Scientist: One phenylalanine, flanked by two others along a helix, stands out at this site on our target, a bacterial chorismate mutase. The binder is a 63-residue minibinder with three helices.

The target sequence is: MSNAETGLTSQAALEELKRLRASIDNIDAALVHMLAERFKCTQKVGRLKAEHDLPPADPARERIQIERLRQLASDAHLDPDFAEKFLNFIVREVIRHHEAIAARTGIETIGDK

The starting binder is: SDDEEKRIFILLLLRFIKIIIRAQENGMSDEEFERRLEDAVEEVAKYVGRERVRKLFRDYFFA

Folding the sequences together gives this model.
């Protein structure tokens, strides 16, 4: 590889990098807006649940959402195993982790490790 | 405030997306993947508390 060719390629590469970064910035703006709109919807669901004394957790709905996200990740060419690992992390932080600890600690067994 | 809390949470979600994409691009052990997710949560928990993060996750992801 020659310095002259590297020099010309570097200028073209820098301009292409600038174009790609502008596209990423636009995509990031769109992501933020879509996440914010989704948040508005989930807030409305929360208010509806509170108004009608509906349970805050719905395990059947959660399974459907996990299955759907796995399908969407596959369709988007994202590794579905990492998508599932991410969802399992969220569930563990919110519901499944607390439920597993409570169920095992309070009634049946002290043996745990 | 609600608006500030919402902004902080949206940024956390964006951070998760970046971690997932990085794991796919570079390969990542399960332990490193979970550590990066946990680090991101802990940064937000400094502002709003861990219990509030859990409620936001429940309300957002499993509405």

Colleague: That residue is the target's F86, between F82 and F89, and the binder's F16, I20, F33, L37 and F61 gather around it. Elsewhere the binder meets a hydrophobic patch at target L35 and F39, and charged target residues such as E62, K85 and E93. Plausible as they may sound, all the structures and binding effects here are computed, and none is measured.

Scientist: Each step starts from the best design so far, the parent sequence. Tell me if Q24K+F57W+R58K compromises binding.

Colleague: Yes, predicted binding is badly compromised. In the parent sequence, Q24 hydrogen-bonds to the backbone of target H77 and D79, F57 rests against target I90 and V94, and R58 also touches V94. The variant has no reliable placement, so its contacts can't be compared. Tryptophan may be too bulky at 57, but no single edit can be blamed.

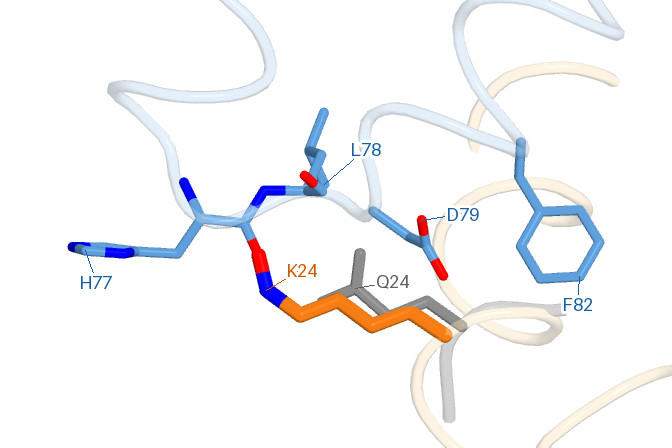
Q24K near target H77, L78, D79 and F82, with the old side chain gray, the new one orange and target residues blue. Each close-up shows one of several predicted models, with close polar atoms joined by dashes; the text follows the consensus of the predictions, so the two can differ.

Scientist: Can Y60F be regarded as beneficial for engaging the target?

Colleague: No, it is predicted to be inconsequential. Either ring on helix 3 lies against target R38 and F39, and phenylalanine also reaches target L35. The hydrogen bond to R38 comes from the binder's backbone, which may be why the hydroxyl is dispensable. The parent sequence keeps Y60.

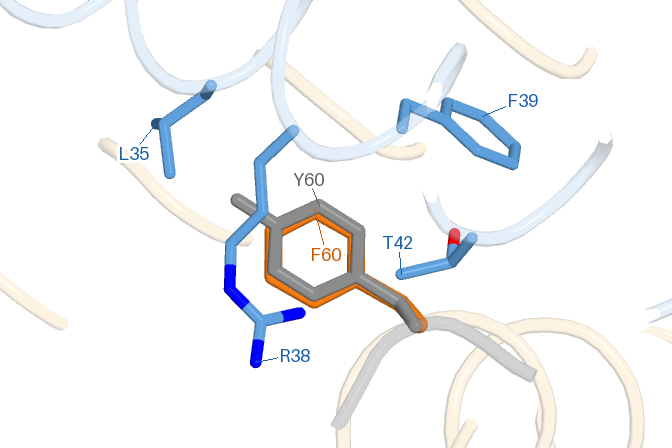
Y60F beside target L35, R38, F39 and T42.

Scientist: True or false: K55E strengthens binding.

Colleague: False; computed binding is essentially unchanged. Neither side chain holds a lasting contact with the target from this spot on helix 3. Nearby, binder E51 gains a hydrogen bond to target H97 and binder R54 a salt bridge to target E93, without evident benefit. The edit isn't kept.

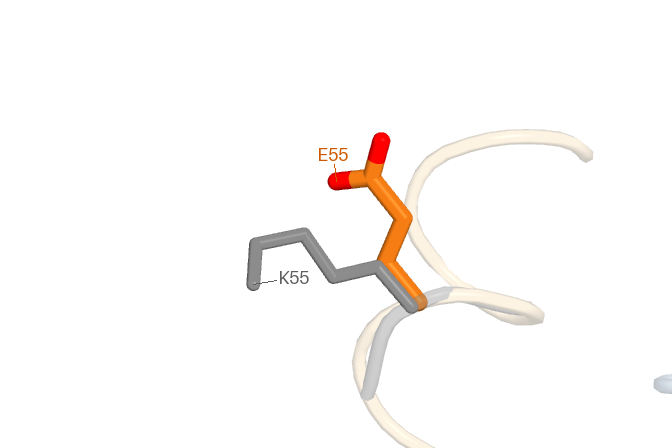
K55E, with no target residue close enough to draw.

Scientist: Which direction does binding move with Q24D?

Colleague: Nowhere; the prediction stays flat, and Q24 remains. The shorter aspartate still touches target L78 and bonds to the backbone of D79, but it loses the bond to H77 and puts a negative charge beside D79's own. This target loop seems tolerant of an imperfect partner.

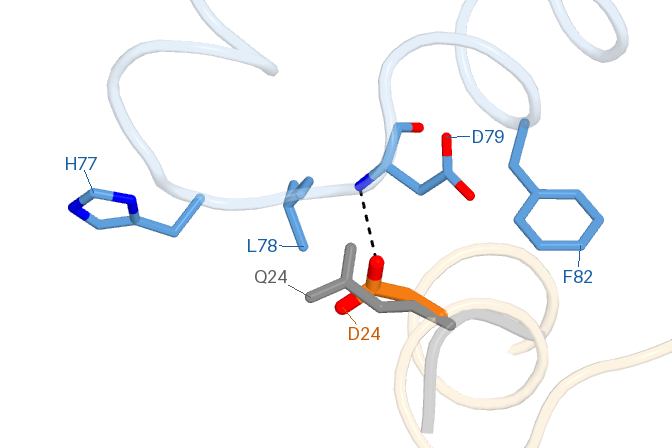
Q24D beside target H77, L78, D79 and F82.

Scientist: Could you tell me whether K6R+Q24S+Y60F improves affinity?

Colleague: No, predicted affinity is steady. Arginine at 6 leans on target F39 as lysine does, and F60 again adds target L35. Serine at 24 gives up glutamine's hydrogen bonds and only grazes target D79 and F82. The effects may be small or may cancel, and none of the edits is carried forward.

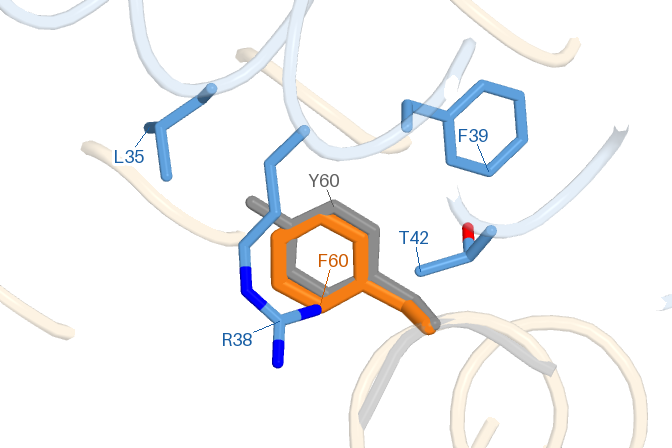
Y60F among target L35, R38, F39 and T42.

Scientist: Tell me if Q24S alone compromises binding.

Colleague: No, modelled binding is intact. Here serine keeps the backbone hydrogen bond and contact with target D79, while losing H77 and L78. Along with Q24D, this suggests that glutamine's full reach isn't needed. With no gain, the parent sequence stands.

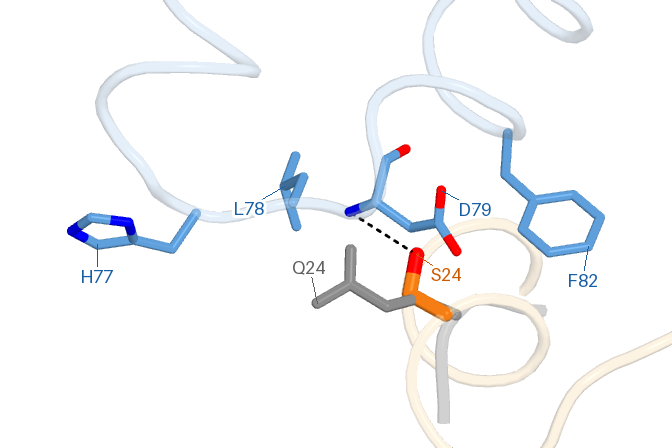
Q24S beside target H77, L78, D79 and F82.

Scientist: Can K6V+I20W+M28V be regarded as beneficial?

Colleague: No, it is predicted to be detrimental and is dropped. Beforehand, K6 touches target F39, I20 sits against target F86, and M28, in a binder loop, brushes target F82. Afterward, the binder's position is too uncertain to read contacts. Tryptophan could crowd the area around F86, but that is conjecture with three edits together.

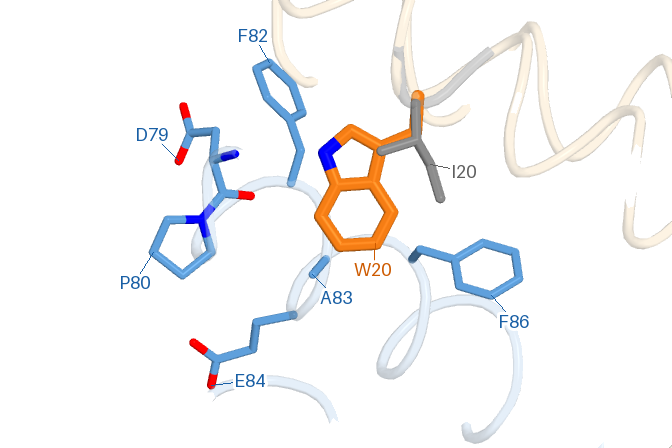
I20W, laid onto the earlier design's pose, near target D79, P80, F82, A83, E84 and F86.

Scientist: True or false: L14V strengthens binding.

Colleague: False; expected binding hardly changes. L14 on helix 1 only skims target L31 and L35, and valine similarly skims target V32 and L35. There is probably little packing to lose by shortening it. Leucine stays.

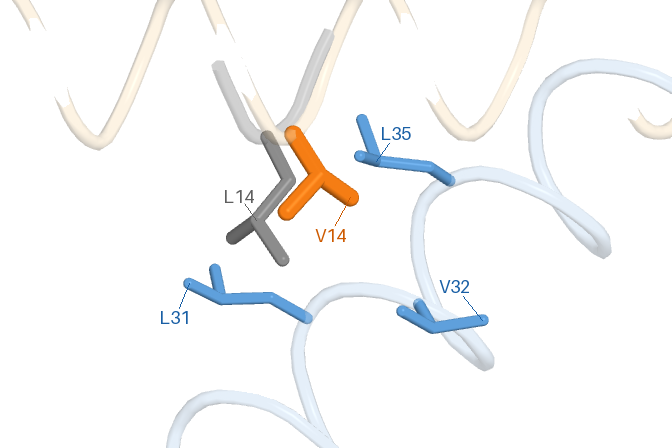
L14V near target L31, V32 and L35.

Scientist: Which direction does binding move with K55E+R58Y+D59Q?

Colleague: Upward, by a large predicted margin, and this becomes the parent sequence. Where R58 touches just target V94, tyrosine spreads across target A57, E62, V94, H97 and H98 and hydrogen-bonds to E62. A ring with a polar tip plausibly suits that mixed surface. Q59 settles against target T42 and Q43, whereas aspartate scarcely reaches T42, and E55 now meets H97. Since K55E alone is neutral, the gain probably involves 58 or 59, though their shares can't be separated.

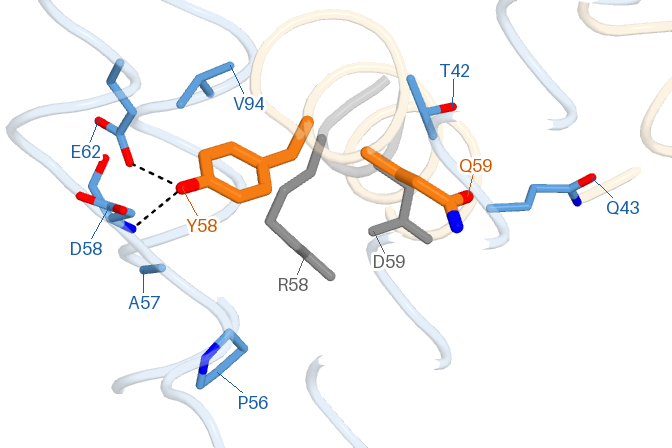
R58Y and D59Q with target T42, Q43, P56, A57, D58, E62 and V94.

Scientist: Does K6Q+F9E+R50L improve the affinity of this new parent sequence?

Colleague: No, predicted affinity drops sharply, so the edits are discarded. Q6 retains target F39 but loses lysine's hydrogen bond to target Q43. Glutamate at 9 gives up the ring's contact with F39, and leucine at 50 removes a salt bridge to target E93. Any of these losses could contribute.

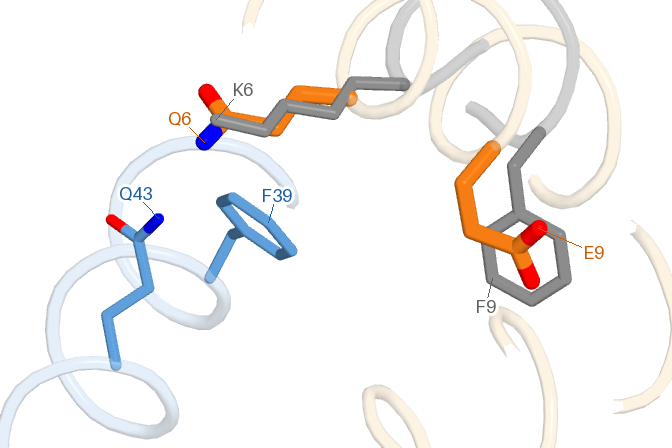
K6Q and F9E near target F39 and Q43.

Scientist: Tell me if F33M compromises binding.

Colleague: Yes, severely, in the prediction. F33 on helix 2 spans target F82, K85 and F86, while methionine keeps only K85. Binder Q24 also loses its hydrogen bonds to the target loop. A flexible chain apparently can't replace a broad ring against those two phenylalanines, hydrophobic though it is. F33 stays.

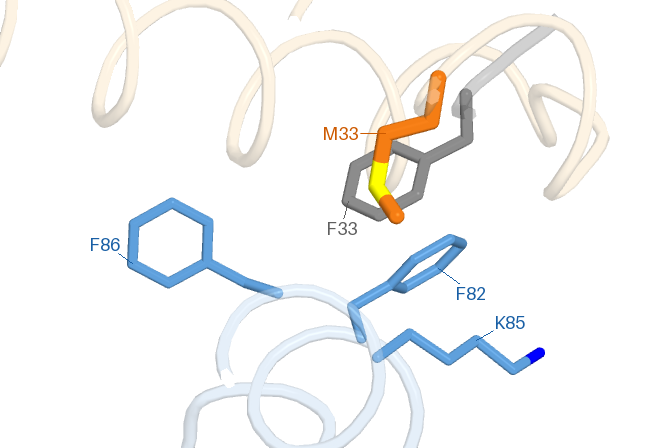
F33M facing target F82, K85 and F86.

Scientist: Can A23V+D30E+L56M be regarded as beneficial?

Colleague: No, the computed effect is detrimental, and the parent sequence stands. V23 still meets target F82, and M56 still meets target F39. Glutamate at 30 touches target F82 and K85, but lacks aspartate's salt bridge to K85 and lies near the target's negative D81. The lost pairing is one possible cause, though it isn't isolated.

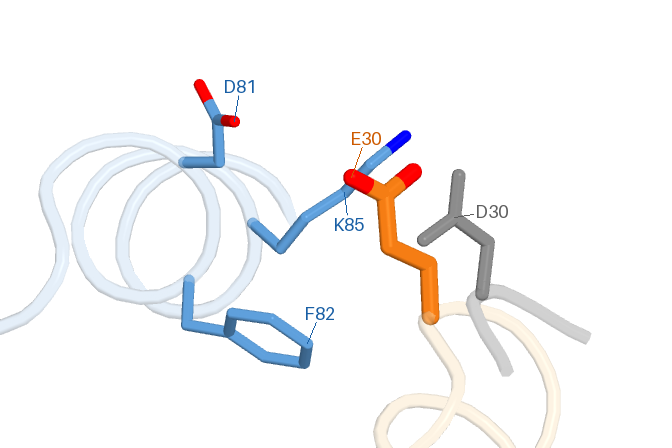
D30E near target D81, F82 and K85.

Scientist: True or false: F33W+L37H+Q59N strengthens binding.

Colleague: False; predicted binding gets much weaker. Tryptophan retains all three of F33's partners. However, L37 bridges target F86 and F89, and the more polar histidine holds only F89. The shorter N59 loses target Q43 and just grazes T42. Those losses may explain it, but tryptophan's bulk could also matter. None is kept.

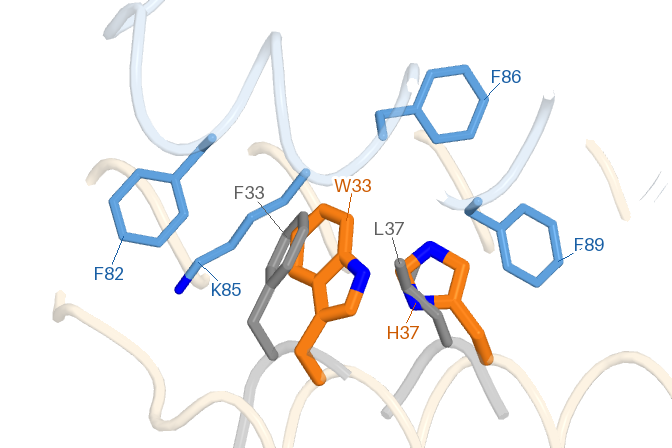
F33W and L37H with target F82, K85, F86 and F89.

Scientist: Which direction does binding move with F16L?

Colleague: Neither way; modelled binding stays level. Leucine on helix 1 touches target F86 just as phenylalanine does, so a smaller hydrophobic side chain seems sufficient here. The parent sequence retains F16.

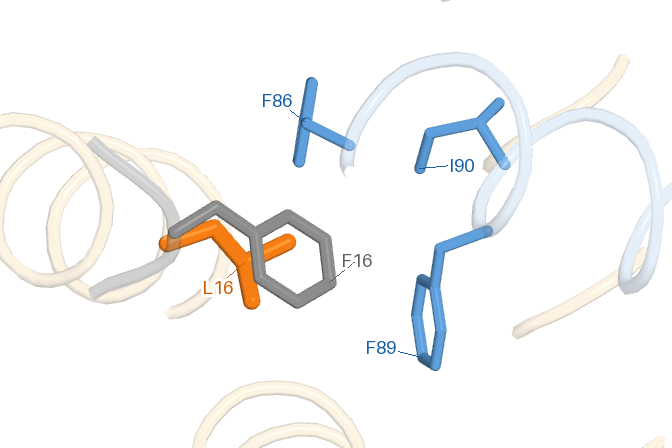
F16L near target F86, F89 and I90.

Scientist: Could you tell me whether F9V+L13F+E34F improves affinity?

Colleague: No, expected affinity falls steeply, and all three are dropped. V9 still touches target F39, and F13 adds F39 to leucine's contact with target L35. F34 trades a salt bridge with target R92 for packing against target K85, F89 and R92. Losing the charge pair, shrinking 9 or crowding 13 might outweigh the added contacts.

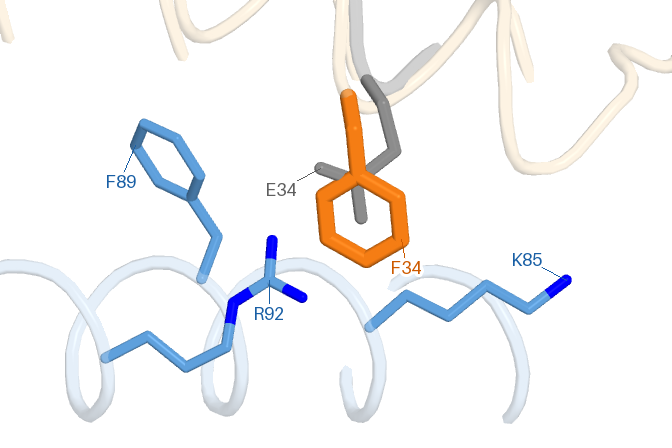
E34F beside target K85, F89 and R92.

Scientist: Tell me if E51W+Y58R+F61M compromises binding.

Colleague: Yes, computed binding suffers greatly. W51 exchanges a hydrogen bond to target H97 for packing against H97 and I101. Arginine at 58 forms a salt bridge with target E62 but loses much of tyrosine's packing, and M61 keeps target I90 while losing F86. Removing those two rings is a plausible cause, though unproven. The parent sequence is unchanged.

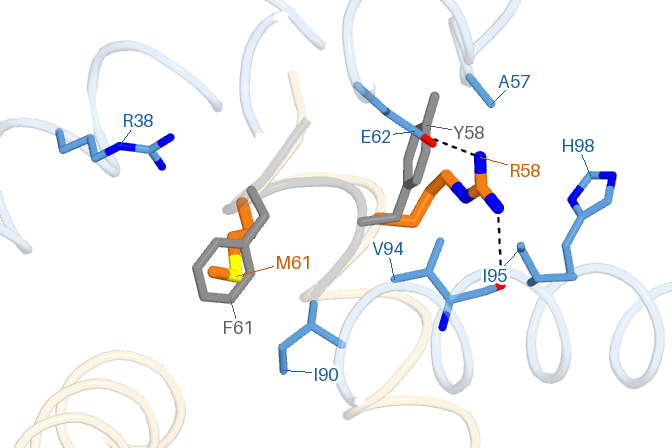
Y58R and F61M with target R38, A57, E62, I90, V94, I95 and H98.

Scientist: Can L13A be regarded as beneficial?

Colleague: No, it is predicted to be highly detrimental, so L13 stays. Alanine still touches target L35, so the contacts alone don't explain the drop. It presumably fills less space than leucine, and neighbouring contacts shift, with binder I10 losing target F39 and binder K6 no longer resting on target Q43.

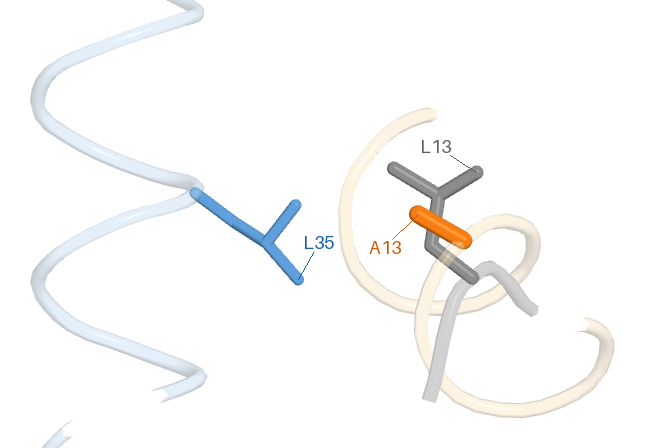
L13A facing target L35.

Scientist: True or false: F33I+L37Y+E38K strengthens binding.

Colleague: False; modelled binding is far weaker, and the edits are set aside. K38 turns a like-charge encounter with target E93 into a salt bridge, though binder R50 loses its own. Y37 preserves leucine's contacts with target F86 and F89. I33, however, loses target F82 and F86 and scarcely reaches K85. That echoes F33M and makes the missing ring a likely contributor.

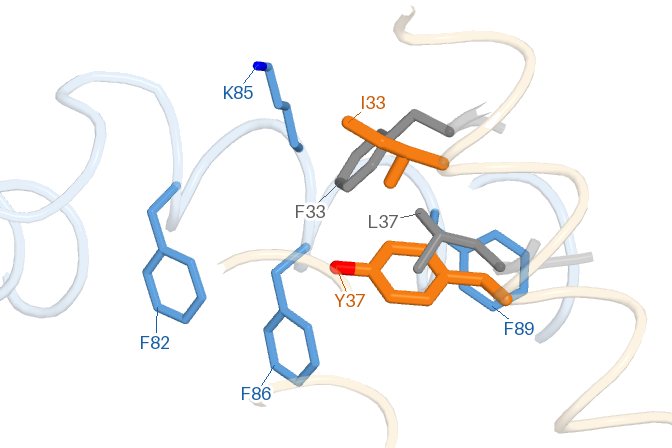
L37Y and F33I with target F82, K85, F86 and F89.

Scientist: Which direction does binding move with F57L?

Colleague: Upward; predicted binding improves, and the edit joins the parent sequence. Both side chains lie against target I90 and E93, so the direct contacts don't explain the gain. Binder F16 picks up target F89, while binder K6 and I10 each shed a contact. Perhaps the smaller leucine lets the helices settle more comfortably.

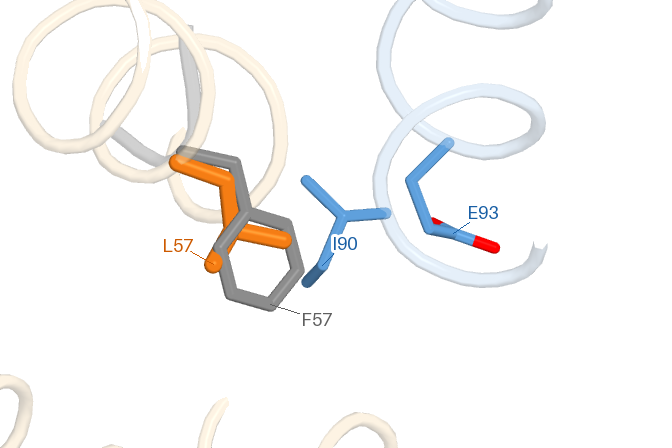
F57L beside target I90 and E93.

Scientist: Which design comes out best overall?

Colleague: The one carrying K55E+F57L+R58Y+D59Q, all on helix 3. It is predicted to bind far better than the start, with a confidently modelled interface.

Its sequence is: SDDEEKRIFILLLLRFIKIIIRAQENGMSDEEFERRLEDAVEEVAKYVGRERVRELLYQYFFA

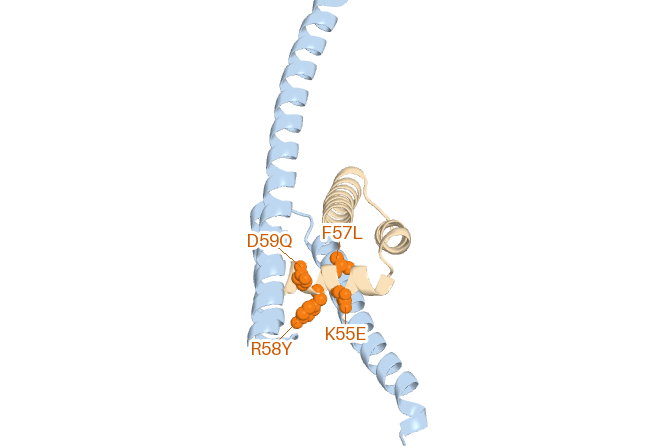
The whole final complex, with the target pale blue, the binder pale orange and side chains that differ from the start as orange spheres.

Scientist: So what does this target want from a binder?

Colleague: The predictions favor well-fitted hydrophobic cover for two patches. Against target F82, F86 and F89, they favor phenylalanine at binder position 33, accompanied by I20, L37, F61 and either phenylalanine or leucine at 16. Against target L35 and F39, they favor leucine at 13, accompanied by F9 and either tyrosine or phenylalanine at 60. On helix 3, they prefer leucine to phenylalanine at 57, and favor E55, Y58 and Q59 as a group, with tyrosine reaching target E62 and V94 and glutamine reaching target T42 and Q43.

They argue against methionine at 33 and alanine at 13. It also looks prudent to preserve the salt bridges from binder D30, E34 and R50 to target K85, R92 and E93, although that evidence comes from combined edits, and R50's bridge disappears harmlessly with Q24D. There is more freedom at binder position 14, which accepts valine, and at 24, where smaller polar side chains leave predicted binding about the same.